Scientist: The target is phosphoenolpyruvate--glycerone phosphotransferase from Staphylococcaceae: MTNIVIISHSKEIAEGTKALLNQMAGDVNVIVQGGVDGKIGTSYDHIQELINELTDDALCFYDIGSAEMNLDLAIEMYEGDQRIEKVQAPIVEGSFTAAVQLSVGSSIEQTLGELNKTFG

The starting design is an 85-residue minibinder: NEFVEAFFDALGFDGKNDEEKAVLARRIQRITRPLVRRLLRRLKRLRRRGINSRATFELIKALIQLQTGADVRMIETKERMAKNQ

Here is the predicted structure of the unmutated complex.
Amino acid sequence: MTNIVIISHSKEIAEGTKALLNQMAGDVNVIVQGGVDGKIGTSYDHIQELINELTDDALCFYDIGSAEMNLDLAIEMYEGDQRIEKVQAPIVEGSFTAAVQLSVGSSIEQTLGELNKTFG
Amino acid sequence: NEFVEAFFDALGFDGKNDEEKAVLARRIQRITRPLVRRLLRRLKRLRRRGINSRATFELIKALIQLQTGADVRMIETKERMAKNQ
């Protein structure tokens, strides 16, 4: 199943979003990375470790600036076989839309299509 | 991160009021973003040619760490400003 990846400067936002998606969209696979050492921030090394452990494709959502930049660098350095897609959408609203689509059996292409219609 | 802390210390960030802190943090965000984008494109070109430039990779990482420092400072400053409204 395609993973939803949430990268935020805030651990609380990342974990809260995961909890919301799992409550509203059942068994969707949500992986989060929020904060650094208990503080607000993002880390290239943490994001790189996250994507290197992927066993399925991923739709990635991020909050601001350096979260996307670290993700861009990690994707560039990624040598695995999974499809990793950045989504230009608000982190909560976009990930919720993706979760609903994936929970009803939509493909990654169909899910990206809906995200582009709604937030593109 | 010692580099990021020294950078903001040299700019006198902590001595500024919250409006000045927000302006400075935003200015650093705006300067850093195009540099990261240009260097990432250079890294991609080099890697397509089979050249793995550690210097370029480390420079991009350092600039993103600076961006992270600015992002964090903007978040904290805006939280203080909202709390004081």

How does it sit?

Colleague: All the structures and binding effects here are computed, not measured. The binder uses two helices. Helix 2 lies along target M69, D72, L73, E76 and M77. Helix 3 runs from target Y44 and L73, past S66, to the loops carrying target H9 and I40.

Scientist: Say we engineer L40M into the binder. Gain, loss, or no real change?

Colleague: No real change is predicted, so leucine stays. Either side chain reaches from helix 2 to target D72, L73 and E76, suggesting that a similarly sized hydrophobic residue can stand in.

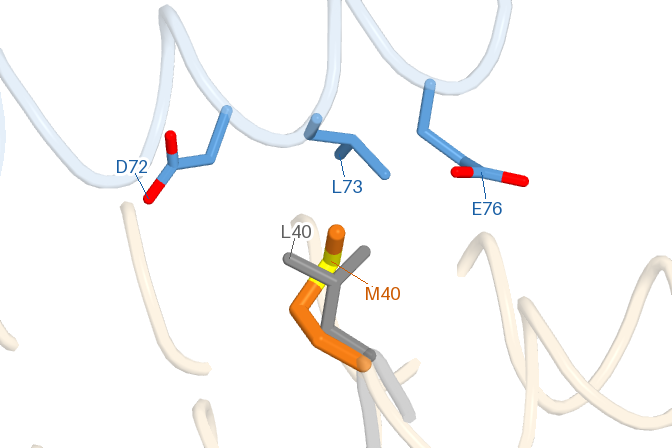
L40M beside target D72, L73 and E76, with the old side chain gray, the new one orange and target residues blue. Only one of the repeated predictions is pictured each time, with dashes for its possible hydrogen bonds; the text goes by what most predictions agree on, which may be fewer bonds.

Scientist: Gain, loss or no change from R47V?

Colleague: A large predicted loss. On helix 2, arginine rests against target E76 and M77 and forms salt bridges with E76 and E79. Short, uncharged valine cannot make those bridges, which probably explains the loss, though this candidate has no reliable pose to inspect.

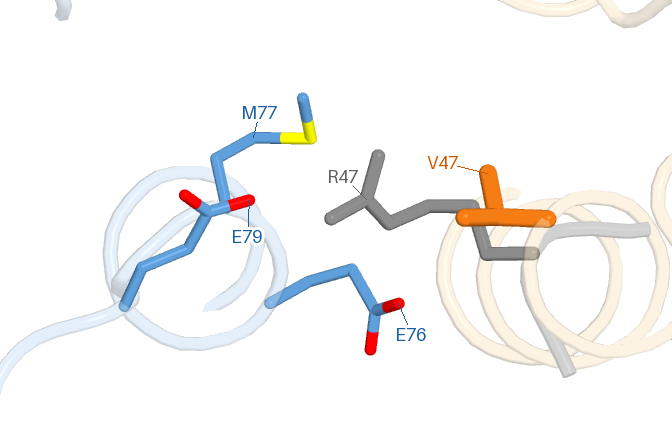
R47V laid onto the earlier design's pose, with target E76, M77 and E79.

Scientist: Is the L43F candidate expected to keep, gain or lose binding?

Colleague: Likely to keep it, and leucine stays. This helix 2 leucine only grazes target L73, E76 and M77. Phenylalanine settles against all three, but binder L40 loses touch with target E76, perhaps offsetting the benefit.

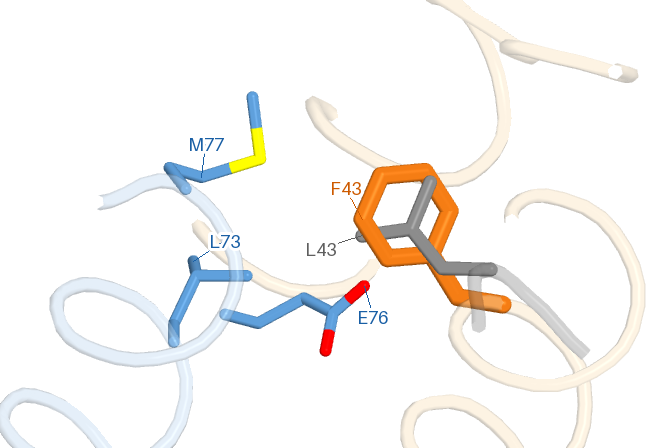
L43F with target L73, E76 and M77.

Scientist: Is L40R likely to make the binder stickier?

Colleague: No, likely far less sticky. Leucine lies against target D72, L73 and E76, while the arginine candidate cannot be placed with confidence. Despite the nearby acids, a charge beside hydrophobic L73 seems costly.

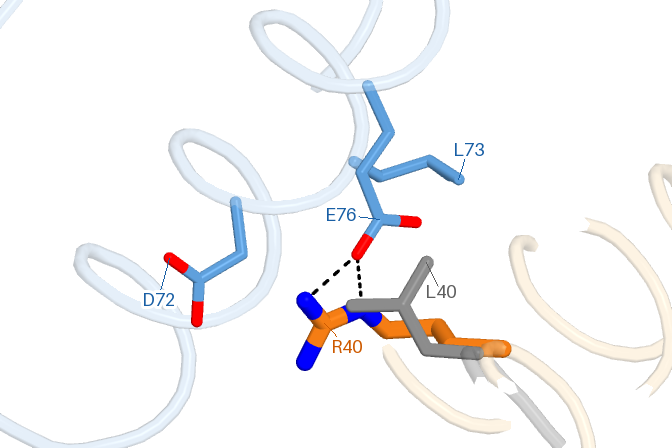
L40R with target D72, L73 and E76.

Scientist: What is the net effect of D71H?

Colleague: A predicted net gain in binding, making this the working design. On helix 3, aspartate hydrogen-bonds to target H9 and S66 and touches target I64; histidine keeps only the I64 contact. Binder L43 takes over from L40 against target E76, while binder I64 loses target L73 and binder Q67 loses target S66. These contacts don't explain the gain.

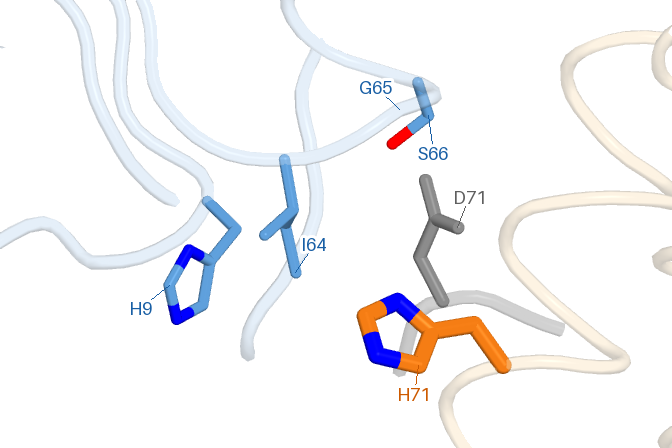
D71H with target H9, I64, G65 and S66.

Scientist: What's the binding outcome of I64S in the binder?

Colleague: A large predicted reduction. This helix 3 isoleucine nestles against target S66, M69 and N70. With serine, no dependable pose emerges, presumably because a small polar group cannot supply that nonpolar bulk.

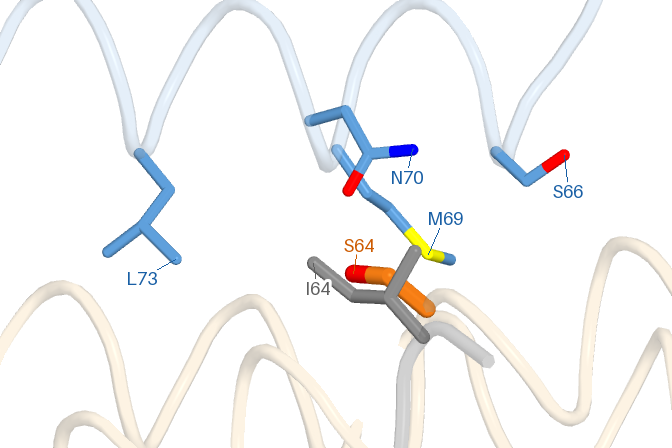
I64S with target S66, M69, N70 and L73.

Scientist: Say we put F57W into the binder. Gain, loss, or no real change?

Colleague: A large predicted loss. Phenylalanine on helix 3 meets a hydrophobic patch formed by target Y44, L73 and M77. The tryptophan candidate has no convincing placement, so its larger ring may not fit.

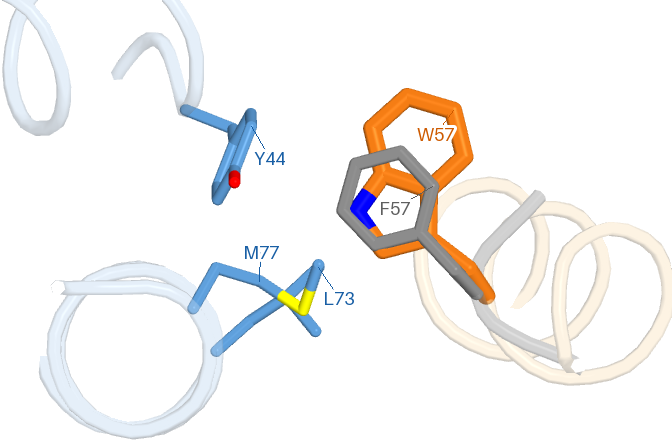
F57W with target Y44, L73 and M77.

Scientist: Gain, loss or no change from binder I64V?

Colleague: A predicted loss. Valine keeps isoleucine's contacts with target S66 and M69 but, one carbon smaller, misses N70. It costs less than serine, suggesting that both hydrophobicity and reach matter.

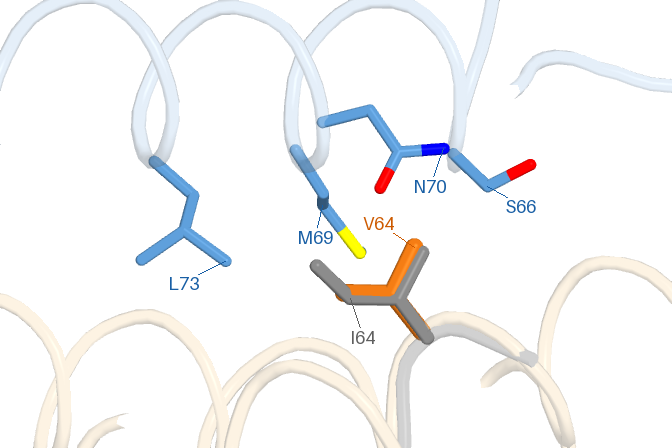
I64V with target S66, M69, N70 and L73.

Scientist: Should we expect L40Y to keep, gain or lose binding?

Colleague: Likely to lose a great deal. Tyrosine retains leucine's contacts with target D72 and L73 and adds target E76, which binder L43 loses. That exchange hardly explains the drop; a bulky ring with a polar tip may suit the site poorly.

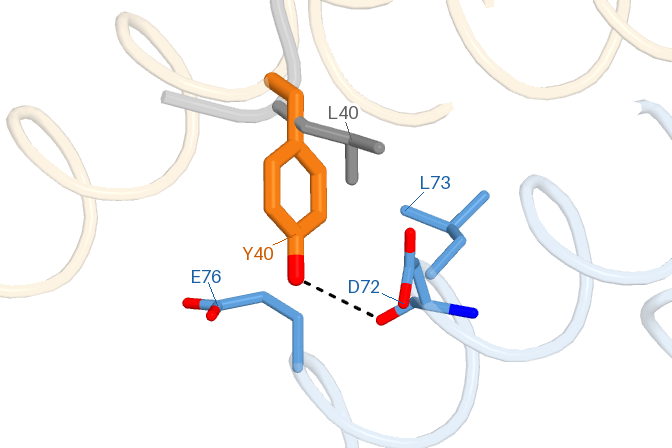
L40Y with target D72, L73 and E76.

Scientist: Is Q67F likely to make the binder stickier?

Colleague: Yes, likely stickier, and it joins D71H in the working design. Glutamine on helix 3 touches target M69, whereas phenylalanine covers both M69 and G65. Glycine has no side chain, so it plausibly leaves room for a flat ring. Binder E76 also gains a salt bridge to target K39, while binder H71 parts from target I64.

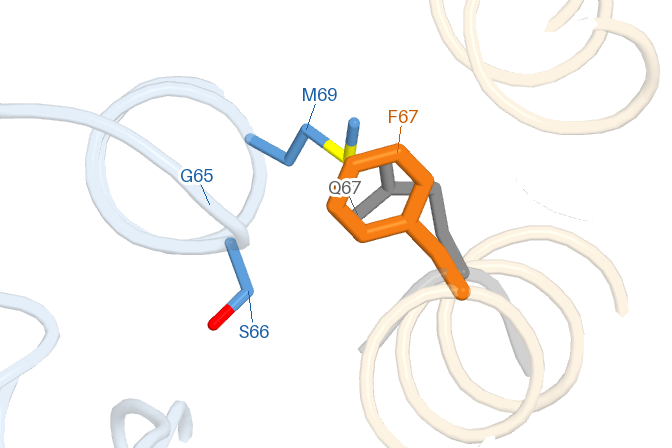
Q67F with target G65, S66 and M69.

Scientist: What is the net effect of F57W on this working design?

Colleague: A large net loss in predicted binding. Phenylalanine still sits against target Y44, L73 and M77, and tryptophan again leaves the pose uncertain. The replacement at binder position 67 apparently makes this site no more accommodating.

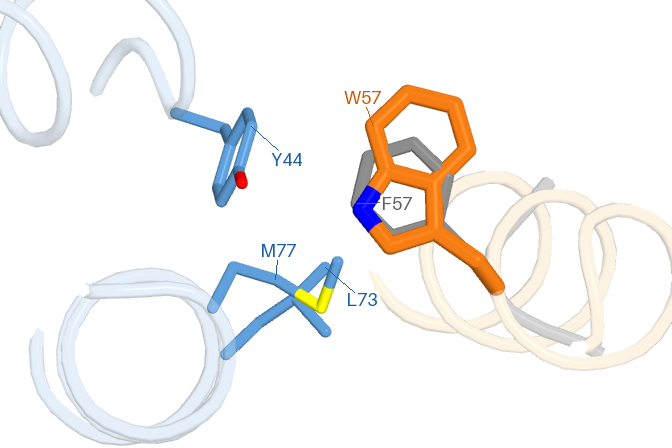
F57W with target Y44, L73 and M77.

Scientist: What's the binding outcome of L40R now?

Colleague: A large predicted reduction. Leucine contacts target D72 and L73, and arginine once more yields no trustworthy arrangement, consistent with a preference for a medium-sized nonpolar residue.

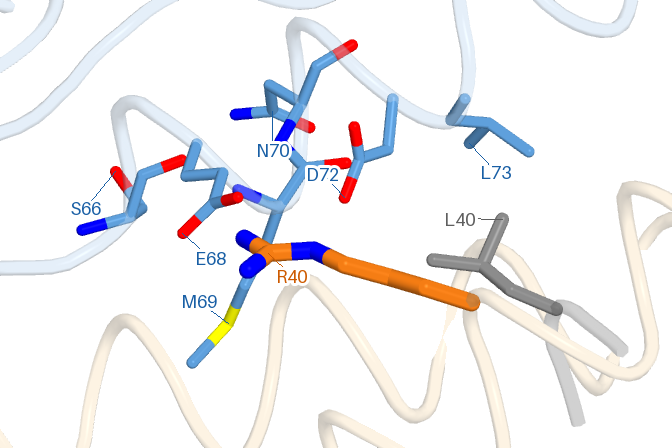
L40R laid onto the earlier design's pose, with target residues including M69, D72 and L73.

Scientist: Say we introduce L43G. Gain, loss, or no real change?

Colleague: A large predicted loss. Leucine now leans on target E76, and the glycine candidate cannot be reliably positioned. Glycine removes the side chain and tends to destabilize helices. Either effect could explain why it fails where phenylalanine is tolerated in the starting design.

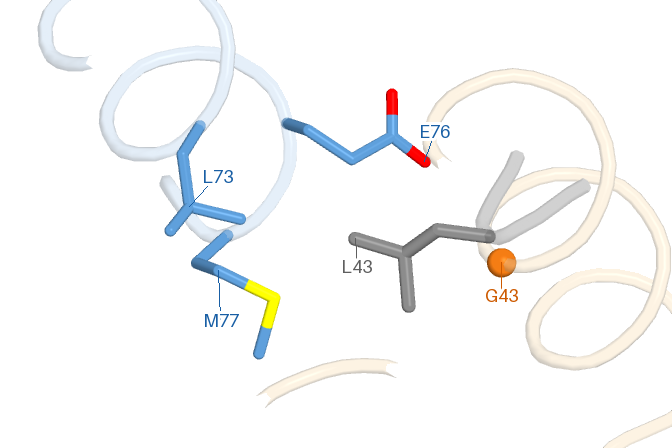
L43G with target L73, E76 and M77.

Scientist: Gain, loss or no change from F57M?

Colleague: A predicted loss. Methionine keeps target M77 but gives up Y44 and L73. Binder R47 gains a hydrogen bond to the backbone of target E76, and binder K61 reaches target L73, apparently without making up the difference. Phenylalanine seems to fit this patch better than either a flexible chain or a larger ring.

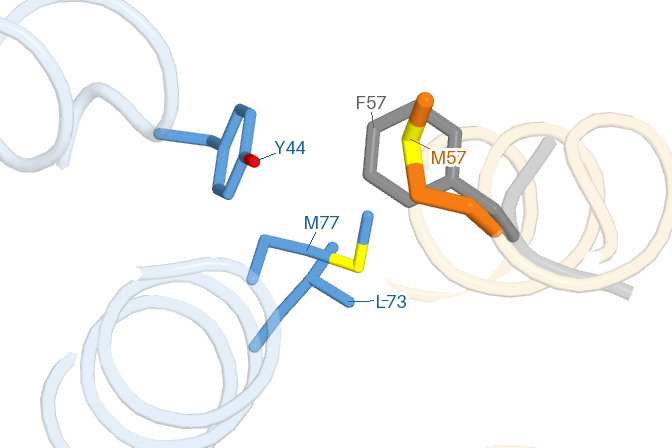
F57M with target Y44, L73 and M77.

Scientist: Is T68D expected to keep, gain or lose binding?

Colleague: Likely to gain a great deal, so it enters the working design. Aspartate on helix 3 keeps threonine's hydrogen bond to target S66 and adds one to the backbone of target T42. A carboxylate is a good partner for a loop's backbone NH, which may account for the gain. Binder F67 also picks up target S66, while binder R33 leaves target M69.

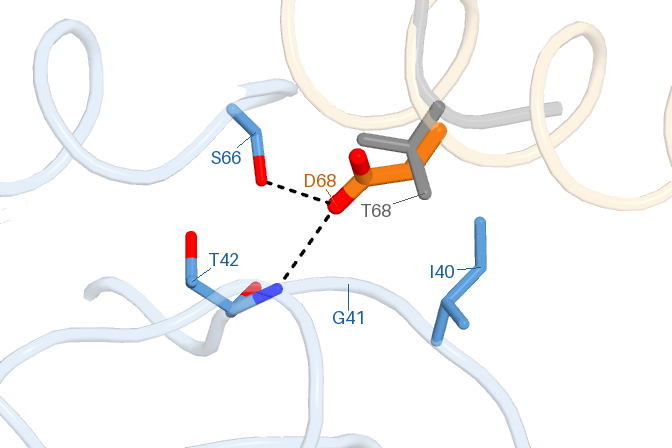
T68D with target I40, G41, T42 and S66.

Scientist: Is D68L likely to make the binder stickier?

Colleague: No, likely far less sticky, so aspartate stays. Leucine's side chain cannot hydrogen-bond to target T42 or S66, and no clear pose is found. With threonine intermediate between the two, this site appears to reward hydrogen-bond acceptors.

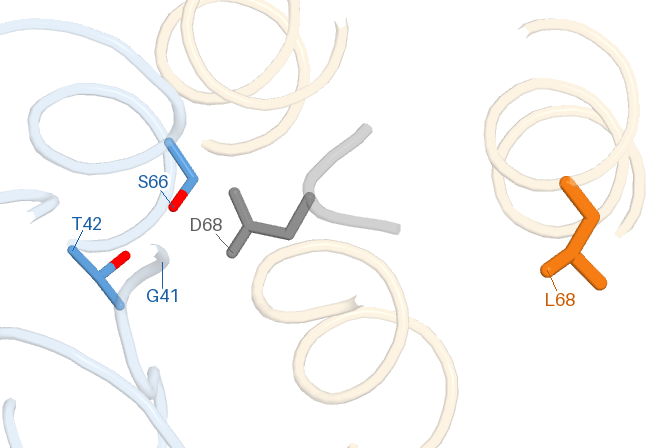
D68L laid onto the earlier design's pose, with target G41, T42 and S66.

Scientist: Which design comes out best overall?

Colleague: The one carrying D71H, Q67F and T68D. It is predicted to bind far better than the start, and its interface is modelled with confidence.

Its sequence is: NEFVEAFFDALGFDGKNDEEKAVLARRIQRITRPLVRRLLRRLKRLRRRGINSRATFELIKALIQLFDGAHVRMIETKERMAKNQ

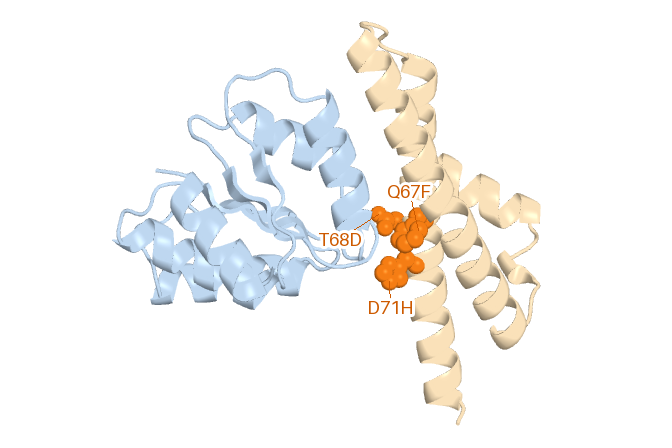
The whole final complex, with the target pale blue, the binder pale orange and side chains that differ from the start as orange spheres.

Scientist: So what does this target want from a binder?

Colleague: The predictions favor closely fitted hydrophobic side chains along the target helix bearing M69, L73 and M77. On the binder, that means leucine or methionine at 40, phenylalanine at 57 and 67, and isoleucine at 64, with leucine or phenylalanine at 43.

They also favor polar anchors on either side: binder R47 for target E76 and E79, and binder D68 for target S66 and the T42 backbone. Histidine is preferred to aspartate at binder position 71, for unclear reasons.

The replacements they disfavor are arginine or tyrosine at 40, glycine at 43, valine at 47, tryptophan or methionine at 57, serine or valine at 64, and leucine at 68. Matching the size and chemistry of each site appears to matter more than simply adding contacts.